Redesigning a nanobody against a DUF86 protein

The target is a DUF86 domain-containing protein from Actinomycetota, or possibly one domain of it: MRADTQLLDDVLAASAAIESHLTRGTLADGLVFDAVRVRLSEIGEAVKDIDPTLLANEPDIPWIDVARMRDHLAHRYFDTDHAIVSATVEYDLPPLIAAVQRLKTSGQN

The starting binder is a nanobody of 115 residues: QLQLVESGGGLVQAGGSMRLSCAASRNIDKYLMGWHRQAPGKQRELVAKIVNKETDYADSVKGRFTISRDNTKNTVYLQMNSLKVEDTAVYYCAAYRGFYLEEYWGQGTQVTVSS

Here is the predicted structure of the unmutated complex.
């Protein structure tokens, strides 16, 4: 089991990669879309391994659903995947990043 | 639950215009709103989406269709101009919220474009 600090860093790194991909292109570009999907799946895998009692300190984030992101993306039609990815990036990723940053700070106390 | 009800479909001549409406039962501010369509014998496809202030369109409708939202009415619109016979389809309104795994669909409205 990786240390929770490293797993939180992995979430932030994948999130930064998403932001970088989107400064160079849009989700209408298949290469950008596929790159962003991979990063969202990486976020889900990292969250899956974080201690749930740590995640409970940020109860407004739907951690269980975040952890399942890879599975949810794999079970959807292509056009639905684009809509889910777009909504996630625009509305849900910023609060997740902020929550992870708070967890890192409180975990260093 | 979020309920979506489409209206405005019907029969129109090629070259004509039509406006579809999608009324939501509650606030949609944090949802990506989209219009999909399904023509006979084809897979359902995303036609237009609006997320925050950004819009995006399928190549086949770009320049002819416009998606918009009215925040005060919880309503999303699809303005369809320069309609073609190939635009004939059932049009569906959908709402998405990614990490919350919320996906809602309307029942669809038929658009038929005659030559």

The site is mostly helical. It includes a nonpolar patch around target Val66, Met69 and Leu96, a helix face bearing Ala83, Ile84 and Ala87, and Tyr91 flanked by the acidic Glu90 and Asp92. Residues are numbered sequentially along each chain, without an antibody numbering scheme.

Nothing here is measured; every structure and outcome is a prediction. Each round changes the binder and compares the variant with the best design so far, called the template.

Round 1 is Leu32→Glu, in the CDR1 loop, where leucine rests against target Ala83, Ser86 and Ala87. Which is predicted to bind more tightly, variant or template?

Result: The template, so leucine stays. The variant cannot be placed reliably on the target. A charged group is probably a poor partner for this small, largely nonpolar surface.

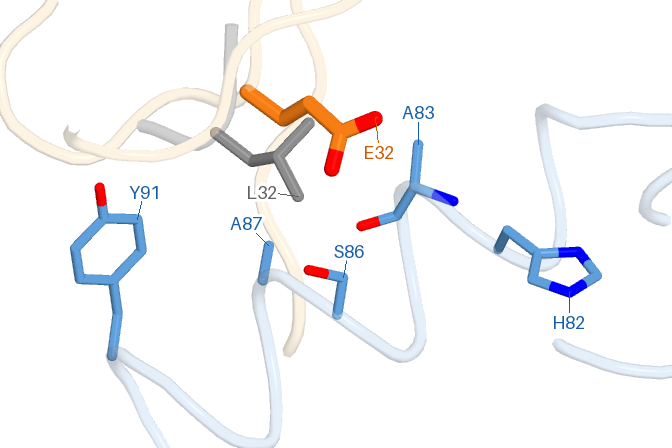
Leu32→Glu, with the old side chain gray, the new one orange, and target His82, Ala83, Ser86, Ala87 and Tyr91 blue. These views use one predicted model apiece and draw its polar contacts as dashes; a bond that most other predictions lack is treated as absent in the text.

Round 2 is Tyr100→Glu + Leu101→Met, in CDR3. Tyrosine hydrogen-bonds to the backbone of target Asp60 and touches Pro62 and Asp92, while leucine meets target Asp65 and His72. Is the variant expected to hold the target more firmly than the template does?

Result: Yes, more firmly, and both changes enter the template. Glu100 keeps target Pro62 but loses the hydrogen bond and sits near the like-charged Asp92. Met101 touches target His72 and Ile84, and binder Phe99 now reaches target Pro62. Better seating of the loop may outweigh the repulsion, but neither change can be credited alone.

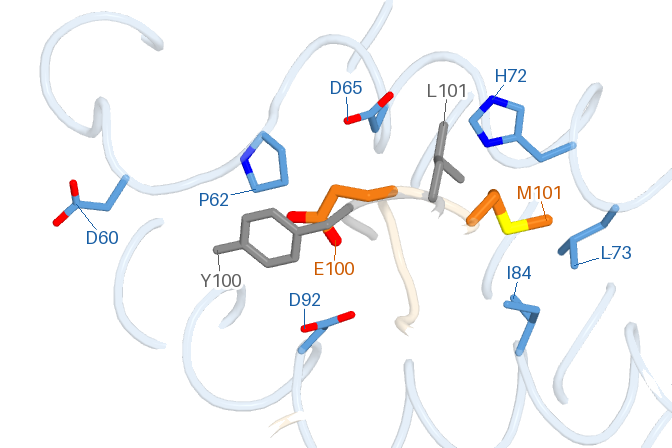
Tyr100→Glu + Leu101→Met among target Asp60, Pro62, Asp65, His72, Ile84 and Asp92.

Round 3 is Asp56→Ser + Gly98→Val. The CDR2 aspartate only grazes target Ala28, and the CDR3 glycine makes a backbone hydrogen bond to target Asp92. How does the variant's predicted affinity compare with the template's?

Result: It falls far short, and both changes are dropped. No dependable binding arrangement emerges. Valine may crowd the loop or forbid a bend that glycine allows, although the serine could also contribute.

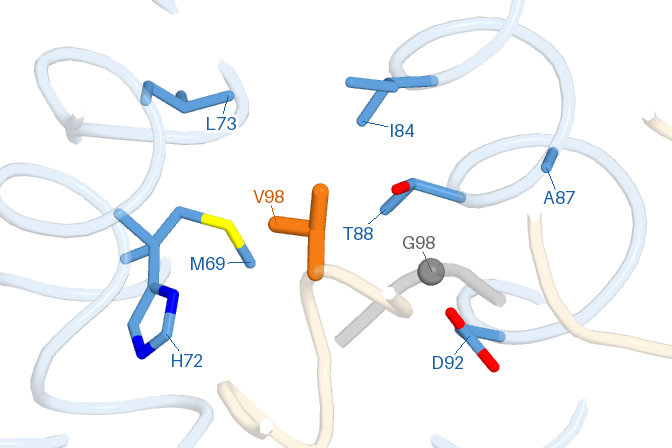
Gly98→Val near target Met69, His72, Ile84, Ala87, Thr88 and Asp92.

Round 4 is Asn52→Ser + Glu100→Tyr. In CDR2, asparagine lies against target Glu90 and Tyr91, hydrogen-bonding to the former and, through its backbone, to the latter. Glutamate touches target Pro62, near Asp92. Would the variant be expected to outcompete the template?

Result: Plausibly not; they look evenly matched, and the template stays. Ser52 loses only the hydrogen bond to target Glu90. Tyr100 keeps target Pro62 without the charge conflict, while binder Phe99 slips off that proline. The effects may be small, or they may cancel.

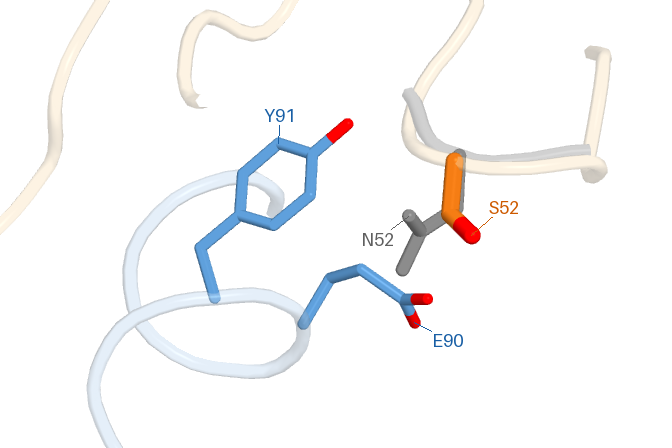
Asn52→Ser beside target Glu90 and Tyr91.

Round 5 is Leu32→Trp. In the current template, this leucine touches target Ala83 and Ser86. With tryptophan there, would the modelled complex be more or less stable?

Result: Less stable, so leucine remains. Trp32 meets target Ala87 instead. Binder Val51 and Asn52 no longer lean on target Glu90, and Asn52 loses its backbone bond to target Tyr91. The large ring seems to push the neighbouring CDR2 out of position.

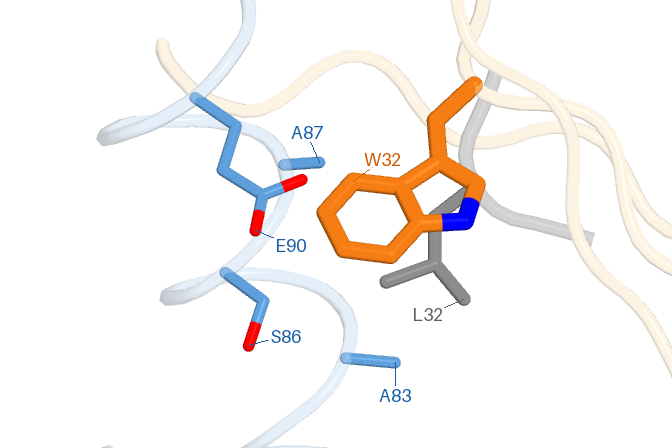
Leu32→Trp with target Ala83, Ser86, Ala87 and Glu90.

Round 6 is Asp29→Glu, at a CDR1 position that makes a backbone hydrogen bond to target Tyr91. Compare variant and template: which has the tighter predicted binding?

Result: The template does, and it is kept. Glu29 loses the bond and only brushes target Tyr91. Since the charge is unchanged, the extra length probably disturbs how the loop presents its backbone.

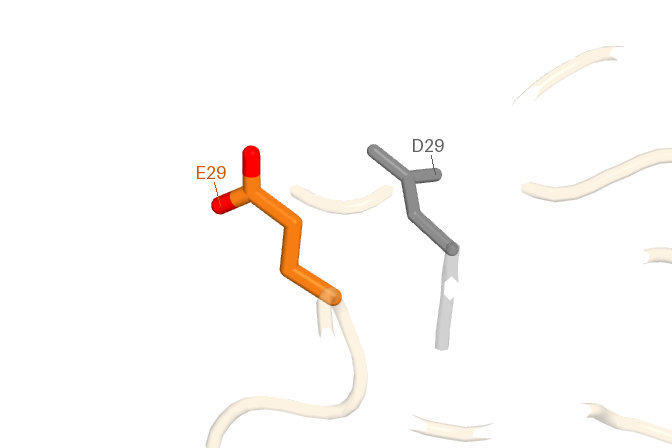
Asp29→Glu, with no target residue close enough to be drawn.

Round 7 is Tyr96→Phe, which removes the hydroxyl from a CDR3 ring lying against target Thr80, Ala83 and Ile84. Is this predicted to leave the target bound more firmly?

Result: No, less firmly, so tyrosine stays. Phe96 retains target Ala83 and Ile84 but no longer reaches Thr80. The hydroxyl appears to extend the ring usefully toward that polar neighbour.

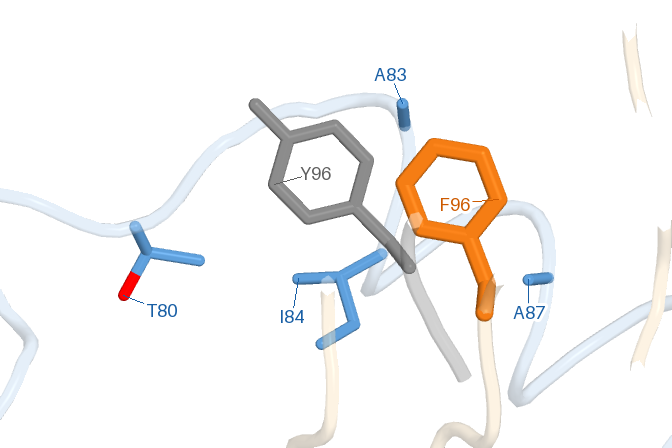
Tyr96→Phe beside target Thr80, Ala83, Ile84 and Ala87.

Round 8 is Arg97→Val. In the template, this CDR3 arginine makes only glancing contact with target Ile84 and Ala87. How does the variant compare in computed affinity?

Result: It falls far below the template and is set aside, with no trustworthy placement on the target. The light contacts do not explain so large a loss. Arginine may support the loop's shape or complement the acidic site, as its salt bridge to target Asp92 in the starting design suggests.

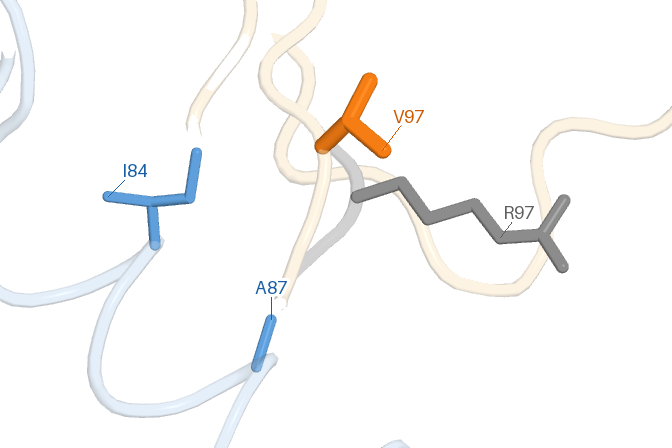
Arg97→Val near target Ile84 and Ala87.

Round 9 is Glu100→Pro. The glutamate touches target Pro62 and holds its negative charge close to Asp92. Is the variant predicted to outcompete the template?

Result: No, plausibly it would lose, so glutamate stays. Pro100 touches target Asp65 instead of Pro62, and binder Arg97 regains its salt bridge to target Asp92. The charges look better matched, so the cost may lie in the lost packing or in proline's rigid backbone.

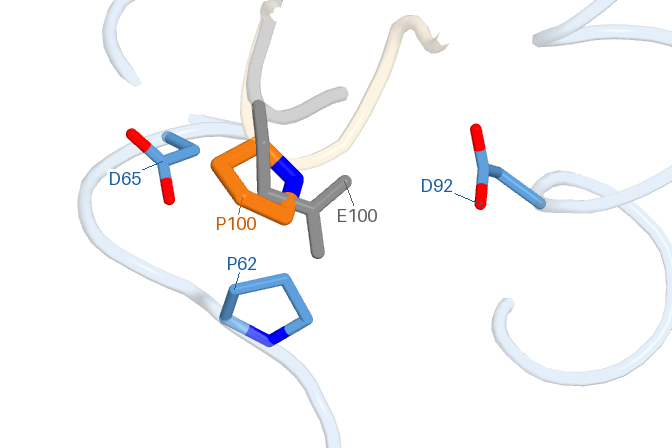
Glu100→Pro with target Pro62, Asp65 and Asp92.

Round 10 is Asp29→Trp, returning to the CDR1 residue whose backbone bonds to target Tyr91. Would this make the predicted complex more or less stable?

Result: Much less stable, and the change is discarded. The variant finds no well-defined position on the target. Together with round 6, this suggests that the short aspartate supports a loop shape that larger side chains upset.

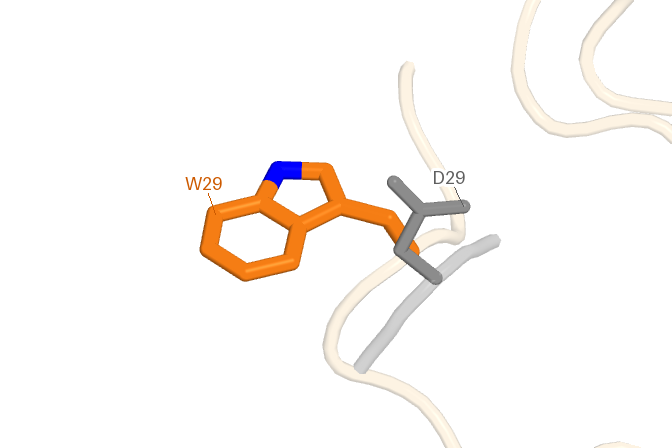
Asp29→Trp, with no target residue within drawing distance.

Round 11 is Met101→Ala, shortening a CDR3 side chain that touches target His72 and Ile84. Which is expected to bind more tightly, variant or template?

Result: The variant, which becomes the template. Ala101 keeps only target His72, but binder Phe99 gains a backbone hydrogen bond to that histidine, and binder Glu100 settles against target Asp65 despite their like charges. Binder Leu32 loses target Ser86, and binder Gly98 loses its bond to target Asp92. A smaller side chain may let the loop sit more favorably overall.

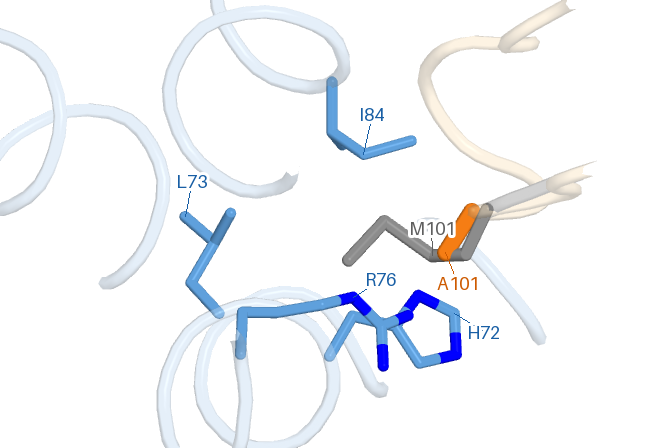
Met101→Ala among target His72, Leu73, Arg76 and Ile84.

Round 12 is Asn52→Gly. The asparagine touches and hydrogen-bonds to target Glu90, and its backbone bonds to target Tyr91. Would the variant be expected to outcompete the template?

Result: Plausibly not; they look equally matched, and asparagine is retained. Gly52 keeps just the backbone bond to target Tyr91. As round 4 also suggests, the side-chain bond seems to add little.

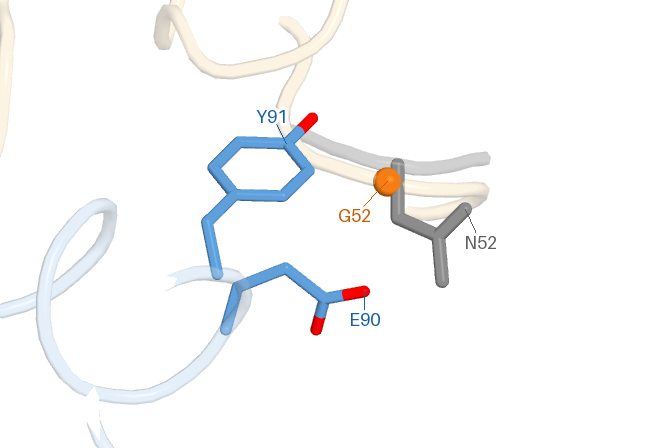
Asn52→Gly beside target Glu90 and Tyr91.

Round 13 is Lys30→Asn, in CDR1, where lysine lies against target Tyr91. With asparagine in its place, would the computed complex be more or less stable?

Result: Less stable, so lysine stays. Asn30 hardly reaches target Tyr91, and a new backbone bond from binder Ala101 to target Arg76 does not compensate. Lysine's long carbon chain probably covers the aromatic ring better than a short amide can.

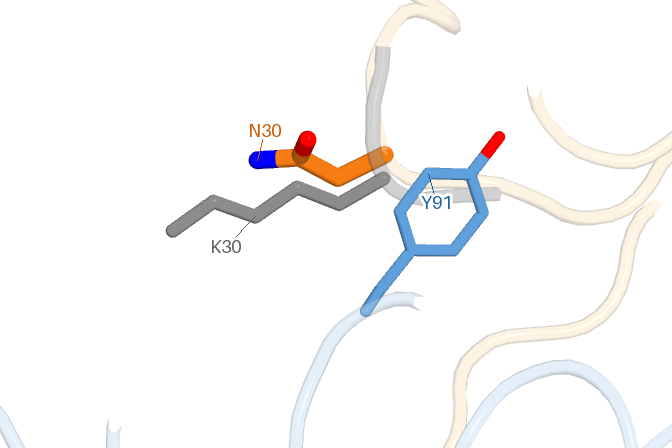
Lys30→Asn next to target Tyr91.

Round 14 is Phe99→Lys. This CDR3 ring nestles among target Pro62, Val66, Met69, Thr88, Asp92 and Leu96, while its backbone bonds to target His72 and Asp92. Which binds more tightly in the prediction, variant or template?

Result: The template, by a wide margin, and it stands. The variant has no reliable bound structure. Lysine would probably bring a poorly compensated charge into a mostly nonpolar pocket while giving up the ring's broad surface.

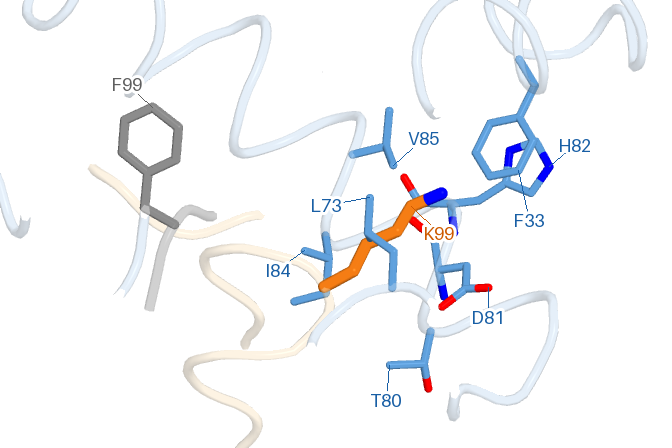
Phe99→Lys laid onto the template's pose, with target Phe33, Leu73, Thr80, Asp81, His82, Ile84 and Val85.

Round 15 is Phe99→Leu, putting a smaller nonpolar side chain into the same pocket around target Val66, Met69 and Leu96. Is the target predicted to be held more firmly than by the template?

Result: No, less firmly, so phenylalanine remains. Leu99 preserves the backbone bonds and most of the packing but misses target Leu96. The pocket seems to reward reach as well as nonpolar character.

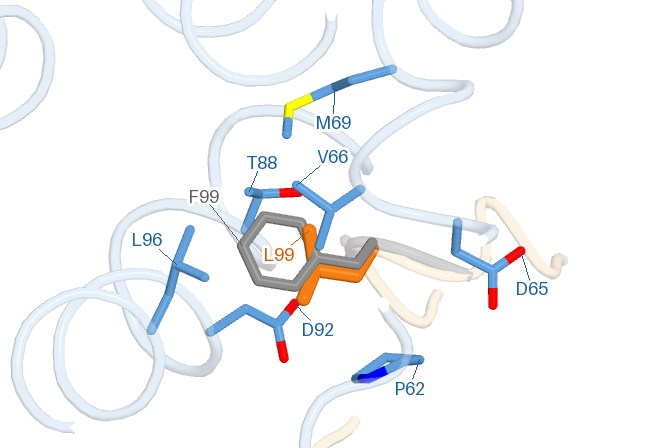
Phe99→Leu among target Pro62, Val66, Met69, Thr88, Asp92 and Leu96.

Round 16 is Leu32→Ile, exchanging the leucine that now touches target Ala83 for its isomer. How does the variant's expected affinity compare with the template's?

Result: It falls far short and is dropped, with no convincing position on the target. So modest a contact does not explain the size of the loss. Isoleucine branches closer to the backbone, which may distort the binder locally; with glutamate and tryptophan also disfavored, leucine's particular shape appears to matter.

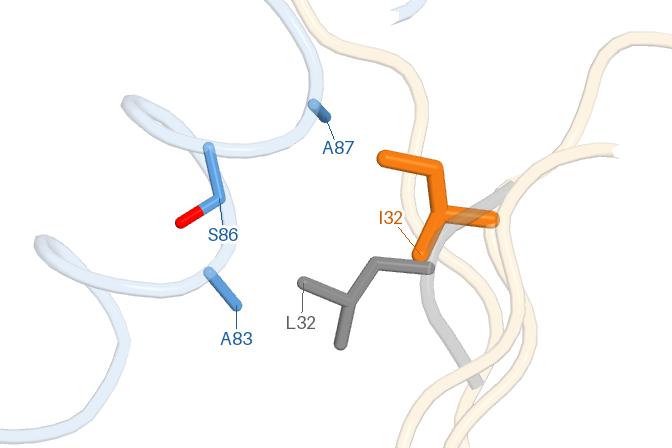
Leu32→Ile beside target Ala83, Ser86 and Ala87.

Round 17 is Asp29→Ser + Glu100→Tyr. The aspartate now only skims target Tyr91, while the glutamate touches target Pro62 and Asp65, close to the negative charges of Asp65 and Asp92. Is this pair expected to leave the target bound more firmly?

Result: No, far less firmly, and neither change is kept. The variant's placement is too uncertain to read contacts from. Suspicion falls on Ser29, since other changes there also lose and Tyr100 is tolerated in round 4, but this pair does not separate the causes.

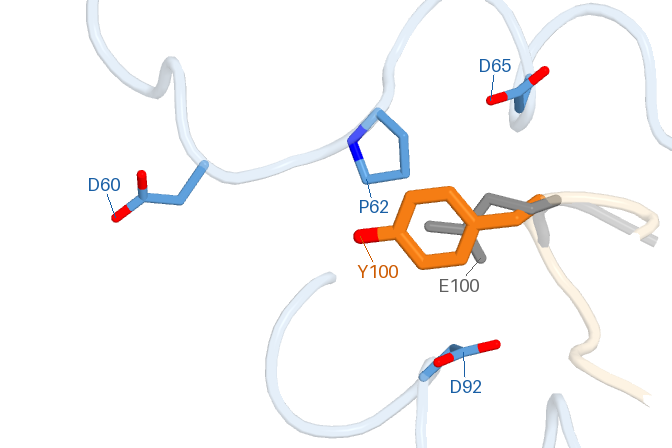
Glu100→Tyr with target Asp60, Pro62, Asp65 and Asp92.

Round 18 is Glu54→Arg, reversing the charge of a CDR2 residue that has no consistent contact with the target. How does the variant compare with the template in predicted affinity?

Result: It outperforms the template and replaces it. Arg54 forms a salt bridge with target Glu90, while binder Asn52 stops leaning on that residue. The gain probably comes from replacing a negative charge near an acidic surface with a long, positive side chain that can reach it.

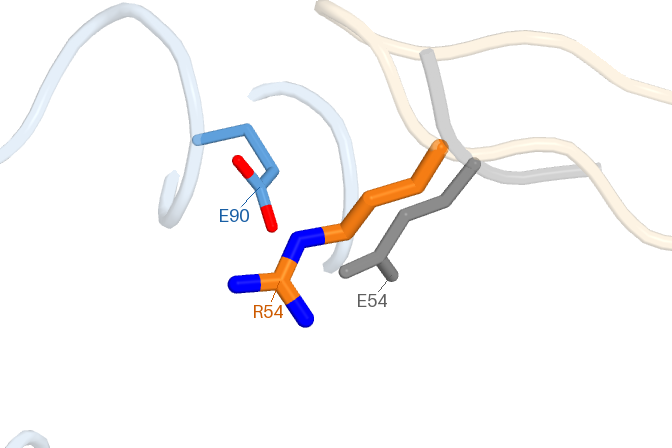
Glu54→Arg beside target Glu90.

The best design overall carries Glu54→Arg + Tyr100→Glu + Leu101→Ala relative to the start. It is predicted to bind far better than the starting nanobody, and its interface is modelled with confidence.

Its sequence is: QLQLVESGGGLVQAGGSMRLSCAASRNIDKYLMGWHRQAPGKQRELVAKIVNKRTDYADSVKGRFTISRDNTKNTVYLQMNSLKVEDTAVYYCAAYRGFEAEEYWGQGTQVTVSS

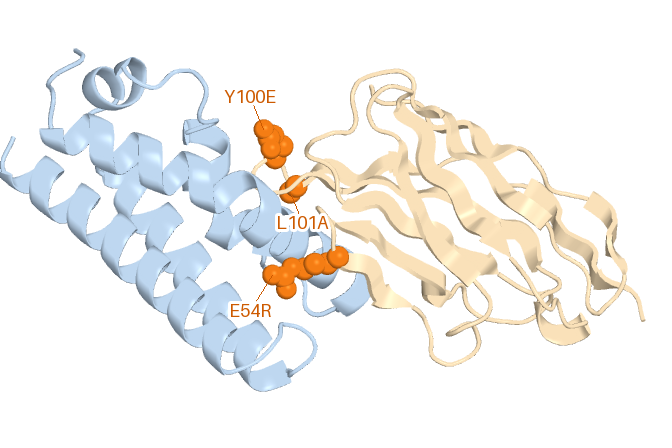
The whole final complex, with the target pale blue, the binder pale orange, and side chains that differ from the start as orange spheres.

What does this target want from a binder? The predictions favor a CDR3 anchored by Phe99, whose ring fills the nonpolar pocket as far as target Leu96 and whose backbone bonds to target His72 and Asp92. Around it they favor Tyr96 with its hydroxyl, arginine at 97 and a small alanine at 101. Glycine at 98 and glutamate at 100 are reasonable to keep, although the evidence for them comes largely from paired changes.

In CDR1, the predictions favor leucine at 32 against target Ala83, with a short aspartate at 29 and a long lysine at 30 near target Tyr91. In CDR2 they favor a positive side chain at 54 to pair with target Glu90, while position 52 seems to work mainly through its backbone and tolerates smaller residues.

The predictions argue against a charged or smaller side chain at binder position 99, proline at 100, and added charge, bulk or different branching at 32. They also urge care with binder residues such as Asp29 and Arg97, which can appear to make little contact and still be very costly to replace.